Computed substitutions in a 91-residue minibinder against an S24/S26-family peptidase domain

The target was a peptidase S24/S26A/S26B/S26C domain-containing protein from Oscillospiraceae. Its binding site poses a mixed chemical problem. Greasy side chains, among them Phe10, Val13, Phe26, Phe60 and Leu71, lie close to charged ones such as Glu9, Glu23 and Lys43, and strand and loop backbone around Ile25 and Ser29 offers hydrogen bonds. A binder has to cover the first group without leaving the others unsatisfied. Every structure and every outcome below was computed, not measured.

Target sequence: MSELISPAEFVAVMQESLDRGQEFIFTPSGNSMLPMLDGKHDKVTFSKKPDQLKRYDVAFYVRRKTDQLVLHRMIGFTKDGAYIFCGDNQYSYEYGVGDDDVLAIMTAFTHNGKTYSVNDLSYRFYVRRLMLKKRLRRLCRRLYHQLFDRKQ

Starting minibinder sequence: MTKAEFKRRYRNIRKELRYLRRLINKKRLSKADLKEIRYLLIAITNLINQADSDPGSDKRLVRRLYRRLDRLMKMAAKRDPSIKKLGYMRF

Predicted structure:
């Protein structure tokens, strides 16, 4: 059964470990990172964030509007240097996440009982296929709206 | 990790679980006590998860640790229903 944790208390405990240069391992809830993470079952290894996230890093951040903790994939930058995030199982992009909003980076995770590092080739391949699929779907949706919805 | 390293982690986690049990079983729980209980639930979960993630760990002992933690979470939730609201991570 997944653990229910208040945002502020979870962050405090996690940050103690990260400040000591240690990892922090916890099970997320929710389905936004499917198929990579099965909520309530898979574990995520959190590590101290870098000075700046790289494209396709998975990061743990606070959504300032709602004070919610979110674990999503960084997919790009806005013109002013803020991060753009999207869950692996989602299609909507979240804009305007600042570097100061980022609390930790994922460096490892479990999937079907097996542990993967973000440096594993199988993981890198998954990310590449996922992002190509999302880009193609986004393009197809734009073409559909240009060709079909306006005629209605 | 070695068998000796795992046994050291196991003993440490057992020590933290015993401390957590003592806090939960206090006759009166202050706001400070409840804060400490919530902290320990999160911290001990992390420690067990770290032990579980190592291929050299004793799976039977790790399962035993999770069962003890689960029992303590249920006991804590009976003392203060707010404990059931610990930790919403949205993804």
């Amino acid at each position: 059964m997944s653990e229910l944790i208040s945002p502020a208390e979870f962050v405090a405990v996690m940050q103690e470990s990260l400040d000591r240069g240690q990892e922090f391992i916890f099970t997320p809830s929710g389905n936004s990172m499917l198929p990579m993470l099965d909520g309530k079952h898979d574990k995520v290894t959190f590590s101290k964030k870098p000075d700046q996230l790289k494209r396709y890093d998975v990061a743990f951040y606070v959504r300032r509007k709602t004070d919610q903790l979110v674990l999503h994939r960084m997919i790009g930058f806005t013109k002013d240097g803020a991060y753009i995030f999207c869950g692996d199982n989602q299609y909507s992009y979240e804009y305007g996440v600042g570097d100061d909003d980022v609390l930790a980076i994922m460096t490892a995770f479990t999937h079907n009982g097996k542990t993967y590092s973000v440096n594993d080739l199988s993981y890198r391949f998954y990310v590449r296929r996922l992002m190509l699929k999302k880009r193609l779907r986004r393009l197809c949706r734009r073409l559909y709206h240009q060709l079909f919805d306006r005629k209605q | 990790m070695t068998k000796a390293e795992f046994k050291r982690r196991y003993r440490n986690i057992r020590k933290e679980l015993r401390y957590l049990r003592r806090l939960i079983n206090k006759k009166r729980l202050s706001k400070a006590d409840l804060k400490e209980i919530r902290y320990l639930l999160i911290a001990i979960t992390n420690l067990i998860n770290q032990a579980d993630s190592d291929p050299g760990s004793d799976k039977r002992l790790v399962r035993r640790l999770y069962r003890r933690l689960d029992r303590l979470m249920k006991m804590a939730a009976k003392r203060d229903p707010s404990i059931k609201k610990l930790g919403y991570m949205r993804f």

In the starting model, the binder's second helix supplied most of the contacts. Arg38 formed a salt bridge with target Glu9, Ile42 packed against Ile5, Phe10 and Val13, and Asp52 formed a salt bridge with Lys43. The side chains of Asn46 and Asn49 hydrogen-bonded to the backbone of Ile25, and that of Gln50 to the backbone of Glu23. The binder's C-terminal loop added Leu86, Met89 and Phe91. Each round below was compared with the parent sequence, meaning the best design up to that point.

1. Round 1 combined S53R, at the end of helix 2, with F91Q, at the C-terminus. The pair was predicted to be harmless, with no clear gain or loss, and the parent sequence was kept. Ser53 had only grazed target Ile25, whereas Arg53 packed on it and formed a salt bridge with Glu23. Phe91 had packed on Pro28 and Leu71, with a backbone hydrogen bond to Ser32; Gln91 kept only faint contacts. The new charge pairing may have offset the lost aromatic packing, but the two effects were not separated.

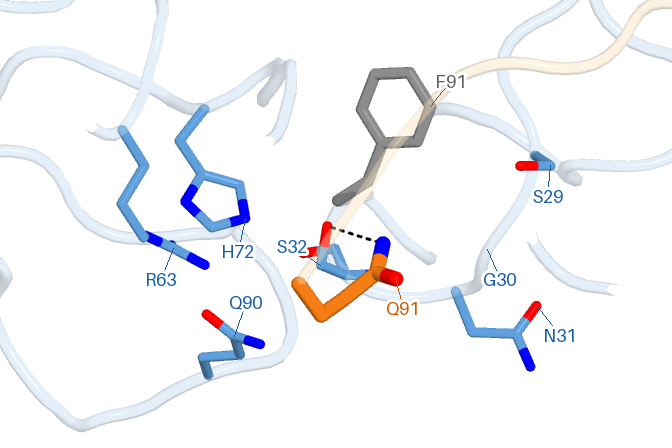
Close-up of F91Q, with the old side chain in gray, the new one in orange and target residues, including Ser29, Ser32 and Arg63, in blue. In every panel, a dashed line is a polar contact in that particular model; the text follows the consensus of the predictions, so the two can differ.

2. Round 2 paired Y39M, in the middle of helix 2, with G87Q, in the C-terminal loop. Predicted binding was stronger, and both substitutions were carried forward. Tyr39 had packed on target Val13 and Glu16 and hydrogen-bonded to Glu16. Met39 packed on Val13 and Glu9 instead; nearby, binder Lys35 gained a contact with Glu9 while Arg38 lost its packing there. Gln87 made no steady contact. A flexible, nonpolar side chain may suit the surface beside Val13 better, although this round alone could not assign the credit.

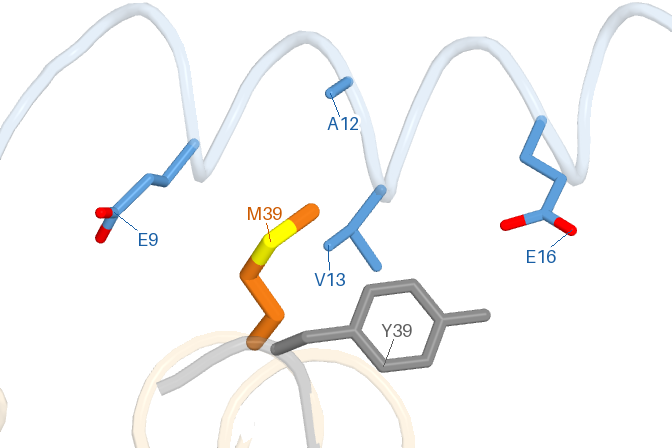
Close-up of Y39M, with target residues Glu9, Ala12, Val13 and Glu16.

3. Round 3 tested D52E, near the end of helix 2, together with M89F, in the C-terminal loop. The computed result was level with the parent sequence, which stayed in place. Glu52 preserved the salt bridge with target Lys43, as expected for a side chain of the same charge. Met89, which in this parent packed on Phe10 and Phe26, gave way to a Phe89 that packed on Ile5. One hydrophobic contact had apparently been traded for another.

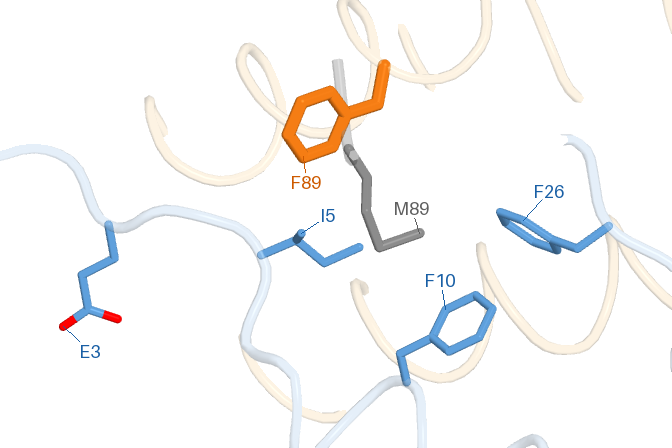
Close-up of M89F, with target residues Glu3, Ile5, Phe10 and Phe26.

4. Round 4 replaced two neighboring polar residues of helix 2, through N49K and Q50R. The predicted loss was large, and neither substitution was kept. Asn49 and Gln50 had hydrogen-bonded through their side chains to the backbone of target Ile25 and Glu23. Lys49 still packed on Ile25 but hydrogen-bonded to Thr27, and Arg50 packed on Gln22 and Ile25. The binder also shifted, losing the Asp52 salt bridge with Lys43 and the packing of Thr45 and Met89 on Phe26. The longer, charged side chains probably could not replace the original hydrogen bonds, but the share of each is unknown.

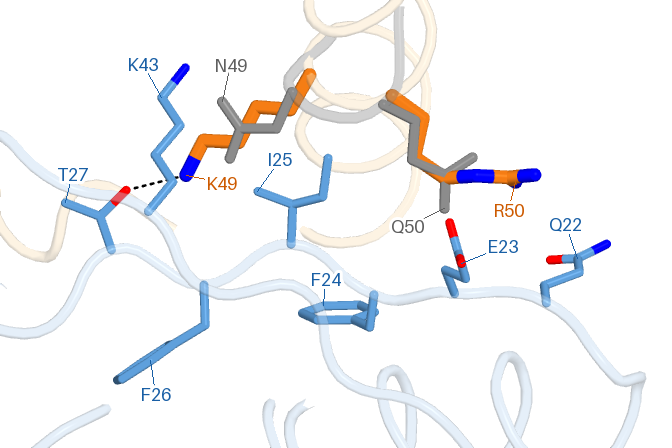
Close-up of N49K and Q50R, with target residues Glu23, Phe24, Ile25, Thr27 and Lys43 among those drawn.

5. Round 5 made the single substitution M89P in the C-terminal loop. It was computed to be neither favorable nor unfavorable, so Met89 remained. Pro89 still packed on target Phe10 and Phe26 and made a backbone hydrogen bond to Ser29. The binder shifted somewhat, bringing Ile42 and Tyr88 onto Ile5, and Tyr88 onto Phe26 as well. Retained nonpolar packing is a plausible reason for the even result.

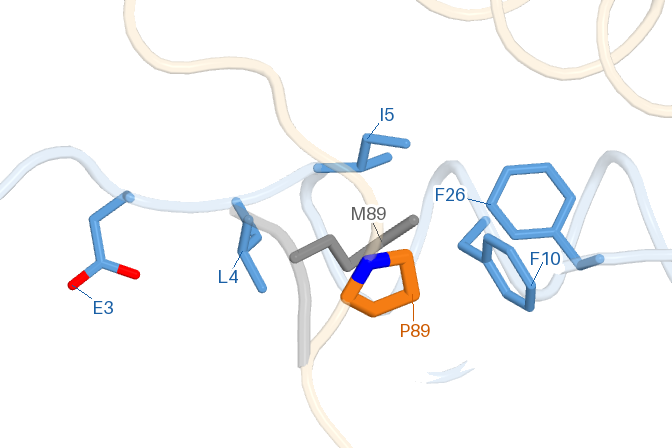
Close-up of M89P, with target residues Glu3, Leu4, Ile5, Phe10 and Phe26.

6. Round 6 made M39Y alone, restoring the starting residue while Gln87 stayed in place. This was predicted to be strongly harmful, and Met39 was retained. Tyr39 regained its hydrogen bond to target Glu16 and still packed on Val13, but the packing on Glu9 disappeared, both from position 39 and from Lys35. The extra hydrogen bond evidently did not compensate in the model. Because nothing else changed, this round tied a large predicted effect to Met39 itself.

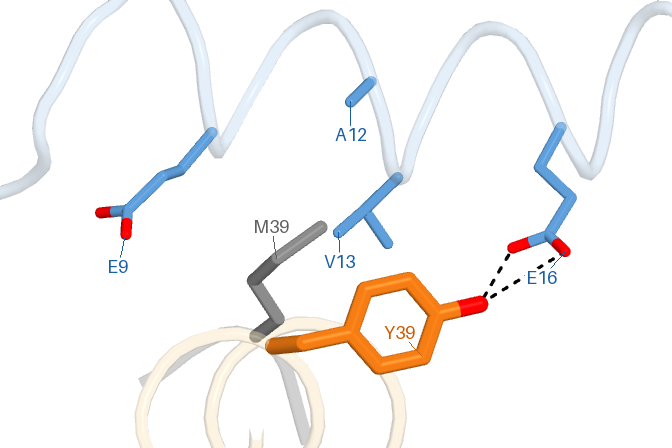
Close-up of M39Y, with target residues Glu9, Ala12, Val13 and Glu16.

7. Round 7 combined M39L and N49I, both on helix 2. Predicted binding was far weaker, and the parent sequence stood. Met39 had packed on target Glu9 and Val13, while Asn49 had packed on Ile25 and Lys43 and hydrogen-bonded to the backbone of Ile25. The model gave no reliable placement for the variant, so its new contacts cannot be described. Isoleucine's side chain cannot form hydrogen bonds, which may have contributed, but the effect of M39L was not isolated.

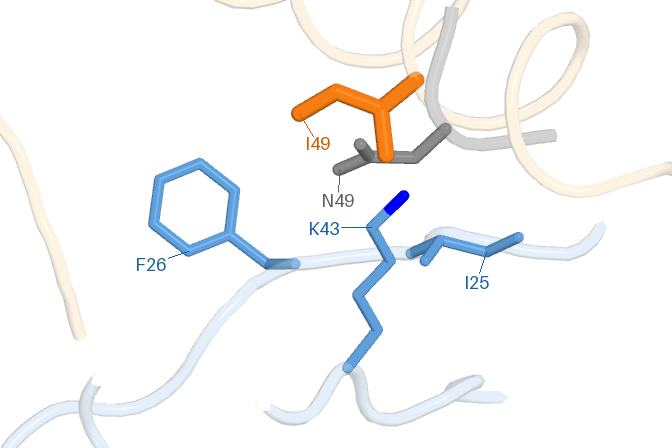
Close-up of N49I, with target residues Ile25, Phe26 and Lys43.

8. Round 8 introduced R90K, next to the C-terminus. The substitution was predicted to be harmless but brought no gain, and Arg90 stayed. Arg90 had only brushed target Ser29 and Gly30, and Lys90 only brushed Lys40. Exchanging one positive, loosely placed side chain for another would be expected to change little.

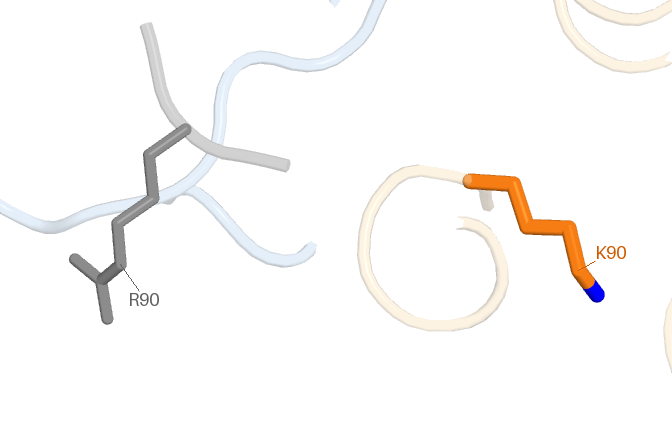
Close-up of R90K, with the old binder laid onto the new pose and no target residue near enough to be drawn.

9. Round 9 tried K85R, at the start of the contacting stretch of the C-terminal loop. No real predicted gain or loss followed, and Lys85 was kept. Both the lysine and the arginine packed on target Leu4. The shared positive charge and similar reach probably account for the match.

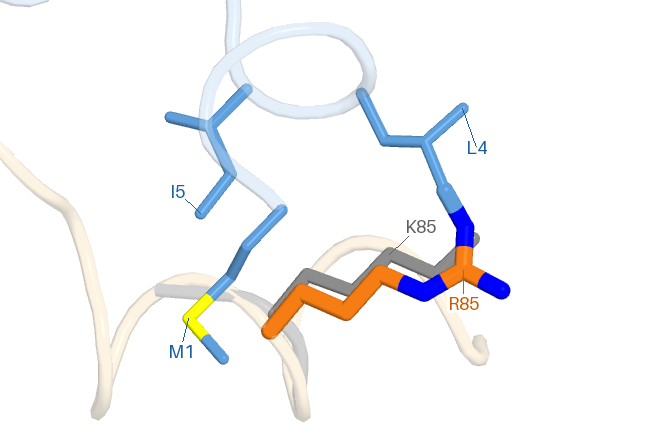
Close-up of K85R, with target residues Met1, Leu4 and Ile5.

10. Round 10 joined I42Q, on helix 2, with F91A, at the C-terminus. The pair was computed to be highly unfavorable and was dropped. Ile42 had packed on target Phe10 and Val13, and Phe91 on Phe10, Thr27, Pro28 and Phe60. No trustworthy pose emerged for the variant. Both substitutions removed hydrophobic bulk facing a greasy surface, a likely cause of the loss, though not one that can be divided between them.

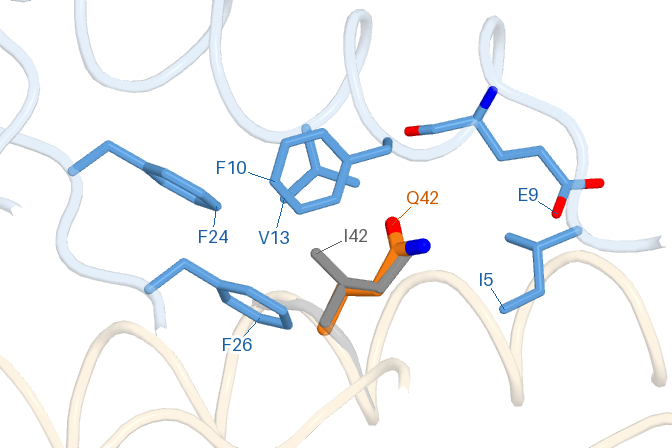
Close-up of I42Q, with the variant laid onto the earlier design's pose and target residues Ile5, Phe10, Val13 and Phe26 among those drawn.

11. Round 11 placed a proline next to the C-terminus through R90P. It gave a predicted gain, and Pro90 entered the parent sequence. Where Arg90 had barely met the target, Pro90 packed on Phe10 and Leu69. Binder Phe91 gained packing on Leu69 and a backbone-to-backbone hydrogen bond with Ser29, and Ile42 reached Phe26, while Lys35 lost its contact with Glu9. A compact nonpolar residue probably suits this greasy patch better than a long charged one.

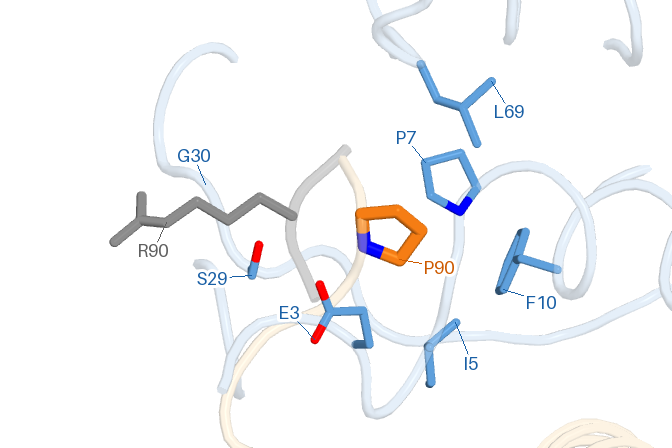
Close-up of R90P, with target residues Phe10, Ser29, Gly30 and Leu69 among those drawn.

12. Round 12 coupled I83T, in the loop, with P90I. Predicted binding was weaker, and Pro90 was retained. Position 83 had no steady target contact before or after. Ile90 packed on Phe26 rather than on Phe10 and Leu69, and Phe91 lost contacts with Thr27, Phe46 and Leu71. Lys35 regained Glu9, and Ser82 reached Ile5. Since isoleucine is also hydrophobic, greasiness alone does not explain the result; proline's rigidity may matter, but I83T was not tested separately.

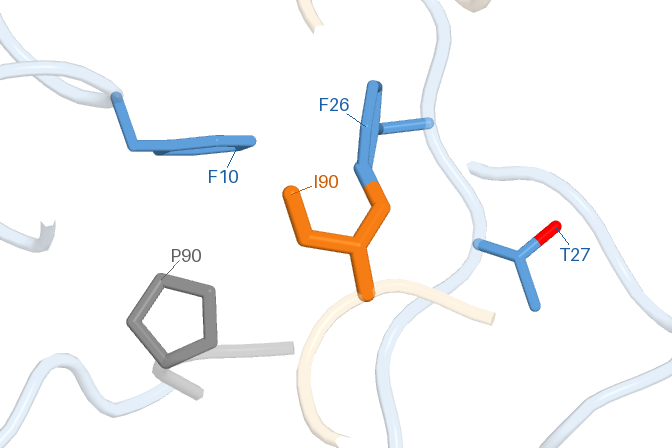
Close-up of P90I, with the old binder laid onto the new pose and target residues Phe10, Phe26 and Thr27.

13. Round 13 made N46E, on the target-facing side of helix 2. It was predicted to be harmful, and Asn46 stayed. The contacts do not show why: Glu46 kept the side-chain hydrogen bond to the backbone of target Ile25 and the packing on Phe24, and added packing on Ile25 and Phe26. One possible reason is the cost of placing a negative charge against hydrophobic side chains.

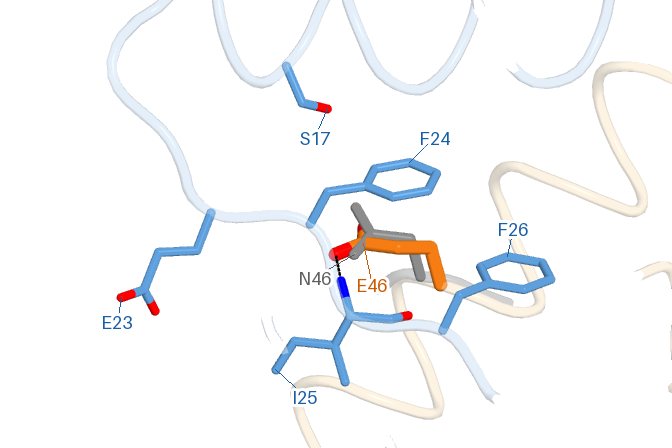
Close-up of N46E, with target residues Ser17, Glu23, Phe24, Ile25 and Phe26.

14. Round 14 combined A76G, on helix 3, with F91V, at the C-terminus. The pair was computed to be favorable, and both substitutions joined the parent sequence. Position 76 made no steady contact in either form. Phe91 had spread over several target residues, including Phe10, Phe46 and Leu69. Val91 packed on Pro28, Phe60, Leu69, Val70 and Leu71, kept its backbone bonding to Ser29 and extended it to Gly30. Tyr88 also gained Thr27 and Ser29. The smaller side chain may have let the chain end sit better, but A76G cannot be excluded as a contributor.

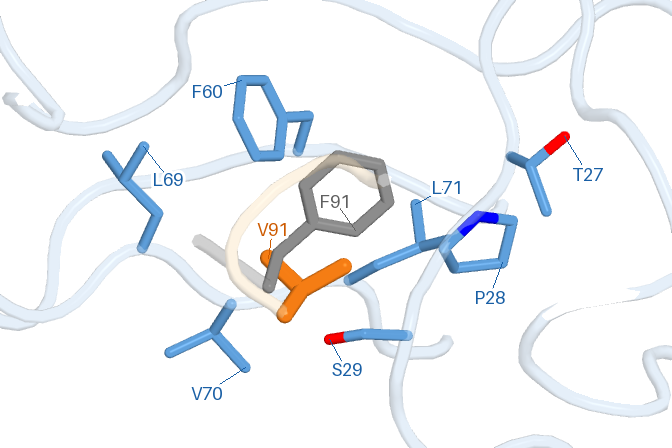
Close-up of F91V, with target residues Thr27, Pro28, Ser29, Phe60, Leu69, Val70 and Leu71.

15. Round 15 brought together K85F and M89R in the C-terminal loop. A predicted loss resulted, and neither was kept. In this parent, Met89 had packed on target residues including Phe10, Phe26, Pro28 and Phe60, with backbone hydrogen bonds to Thr27 and Ser29. Arg89 packed only on Ser29, and Phe85 merely grazed Ile5. The pose shifted, costing Ile42 its contact with Phe26 and Leu86 its contact with Ile5. A charged side chain is a poor match for a phenylalanine-rich pocket, though K85F may have played a part.

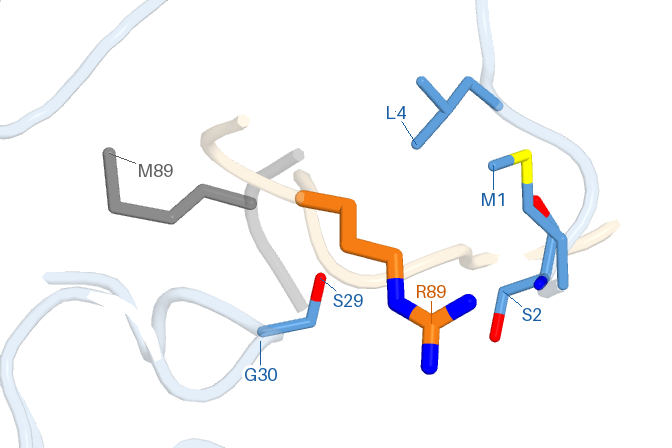
Close-up of M89R, with the old binder laid onto the new pose and target residues Met1, Ser2, Leu4, Ser29 and Gly30.

16. Round 16 reverted two positions at once, with M39Y and V91F. Predicted binding was weaker, and the parent sequence was unchanged. Tyr39 again hydrogen-bonded to target Glu16 but lost the packing on Glu9. Phe91 held on to Phe60, Leu69 and Leu71, but not to Pro28 or Val70, nor to the backbone pairing with Ser29 and Gly30. The earlier single M39Y result makes position 39 a likely source of the loss; the share due to V91F remained open.

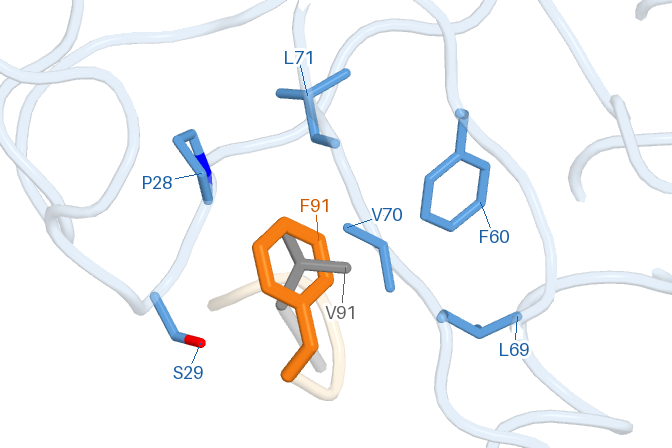
Close-up of V91F, with target residues Pro28, Ser29, Phe60, Leu69, Val70 and Leu71.

17. Round 17 changed only Y88I, in the C-terminal loop. It was computed to be unfavorable, and Tyr88 remained. Tyr88 had packed on target Thr27, Ser29 and Lys40, whereas Ile88 made only glancing contacts with the loop. Nearby, Met89 lost Thr27, Pro90 lost Phe10, and Val91 lost a backbone hydrogen bond to Ser29. Isoleucine is probably too small to cover the same surface as the broad aromatic ring.

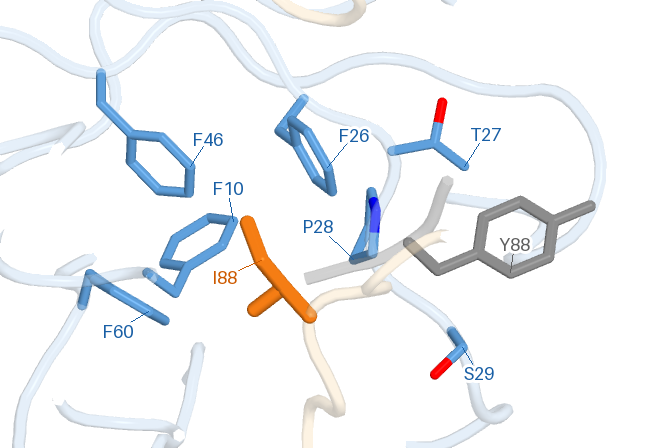
Close-up of Y88I, with the old binder laid onto the new pose and target residues Phe26, Thr27, Pro28 and Ser29 among those drawn.

18. Round 18 paired P81G, in the loop, with M89R. The combination was predicted to be harmful and was not adopted. Position 81 had no steady contact before or after. Arg89 kept a backbone hydrogen bond to target Ser29 but lost all of Met89's hydrophobic packing, and Ile42 lost Phe26. Tyr88 moved onto Pro28 and formed backbone hydrogen bonds with Ser29. The likely reason is again a charge replacing a nonpolar side chain, with P81G as an untested contributor.

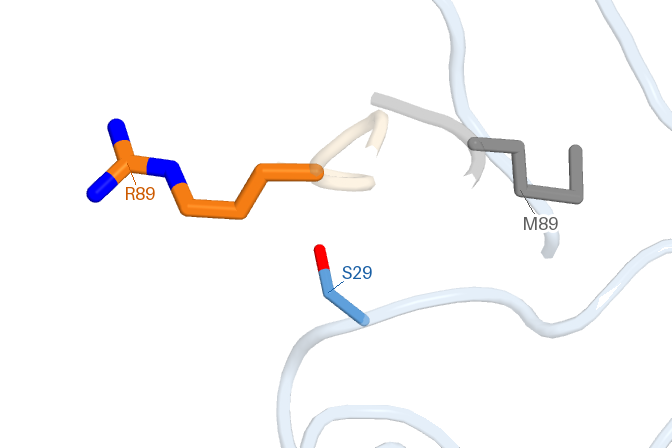
Close-up of M89R, with the old binder laid onto the new pose and target residue Ser29.

The best design overall was therefore the parent sequence left by round 14, carrying Y39M, A76G, G87Q, R90P and F91V. Its predicted advantage over the starting minibinder was large, and its modelled interface was confident.

Final minibinder sequence: MTKAEFKRRYRNIRKELRYLRRLINKKRLSKADLKEIRMLLIAITNLINQADSDPGSDKRLVRRLYRRLDRLMKMGAKRDPSIKKLQYMPV

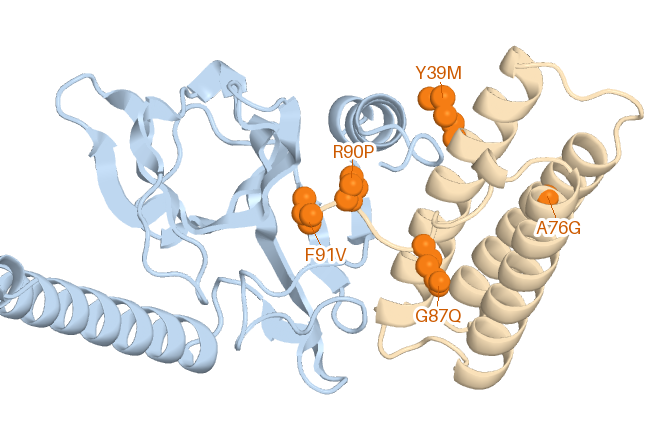
The whole final complex, with the target in pale blue, the binder in pale orange and the side chains that differ from the start as orange spheres.

Taken together, the predictions favored a binder that meets this target with one helix and one chain end. On the helix, position 39 called for methionine rather than tyrosine, the best-isolated lesson of the series; leucine was tried only alongside N49I. Position 42 appeared to need a hydrophobic side chain facing Phe10, Val13 and Phe26, although its only test was shared with F91A. Asparagine was favored over glutamate at 46. Asn49 and Gln50 seemed valuable for their side-chain hydrogen bonds to the target's backbone, but they were never tested singly. An acid at 52 suited Lys43, and Arg38 supplied the matching charge for Glu9.

In the C-terminal loop, tyrosine was favored over isoleucine at 88. Position 89 tolerated methionine, proline and, alongside D52E, phenylalanine in the earlier parent, while arginine accompanied a loss in both later pairings. Proline was clearly favored over arginine at 90, and probably over isoleucine. At 91, valine was present in the best design, yet its advantage over phenylalanine was never isolated, and glutamine alongside S53R had cost nothing in the starting sequence. The predictions advise against placing charge beside the target's phenylalanines, and against giving up side chains that hydrogen-bond to its exposed backbone.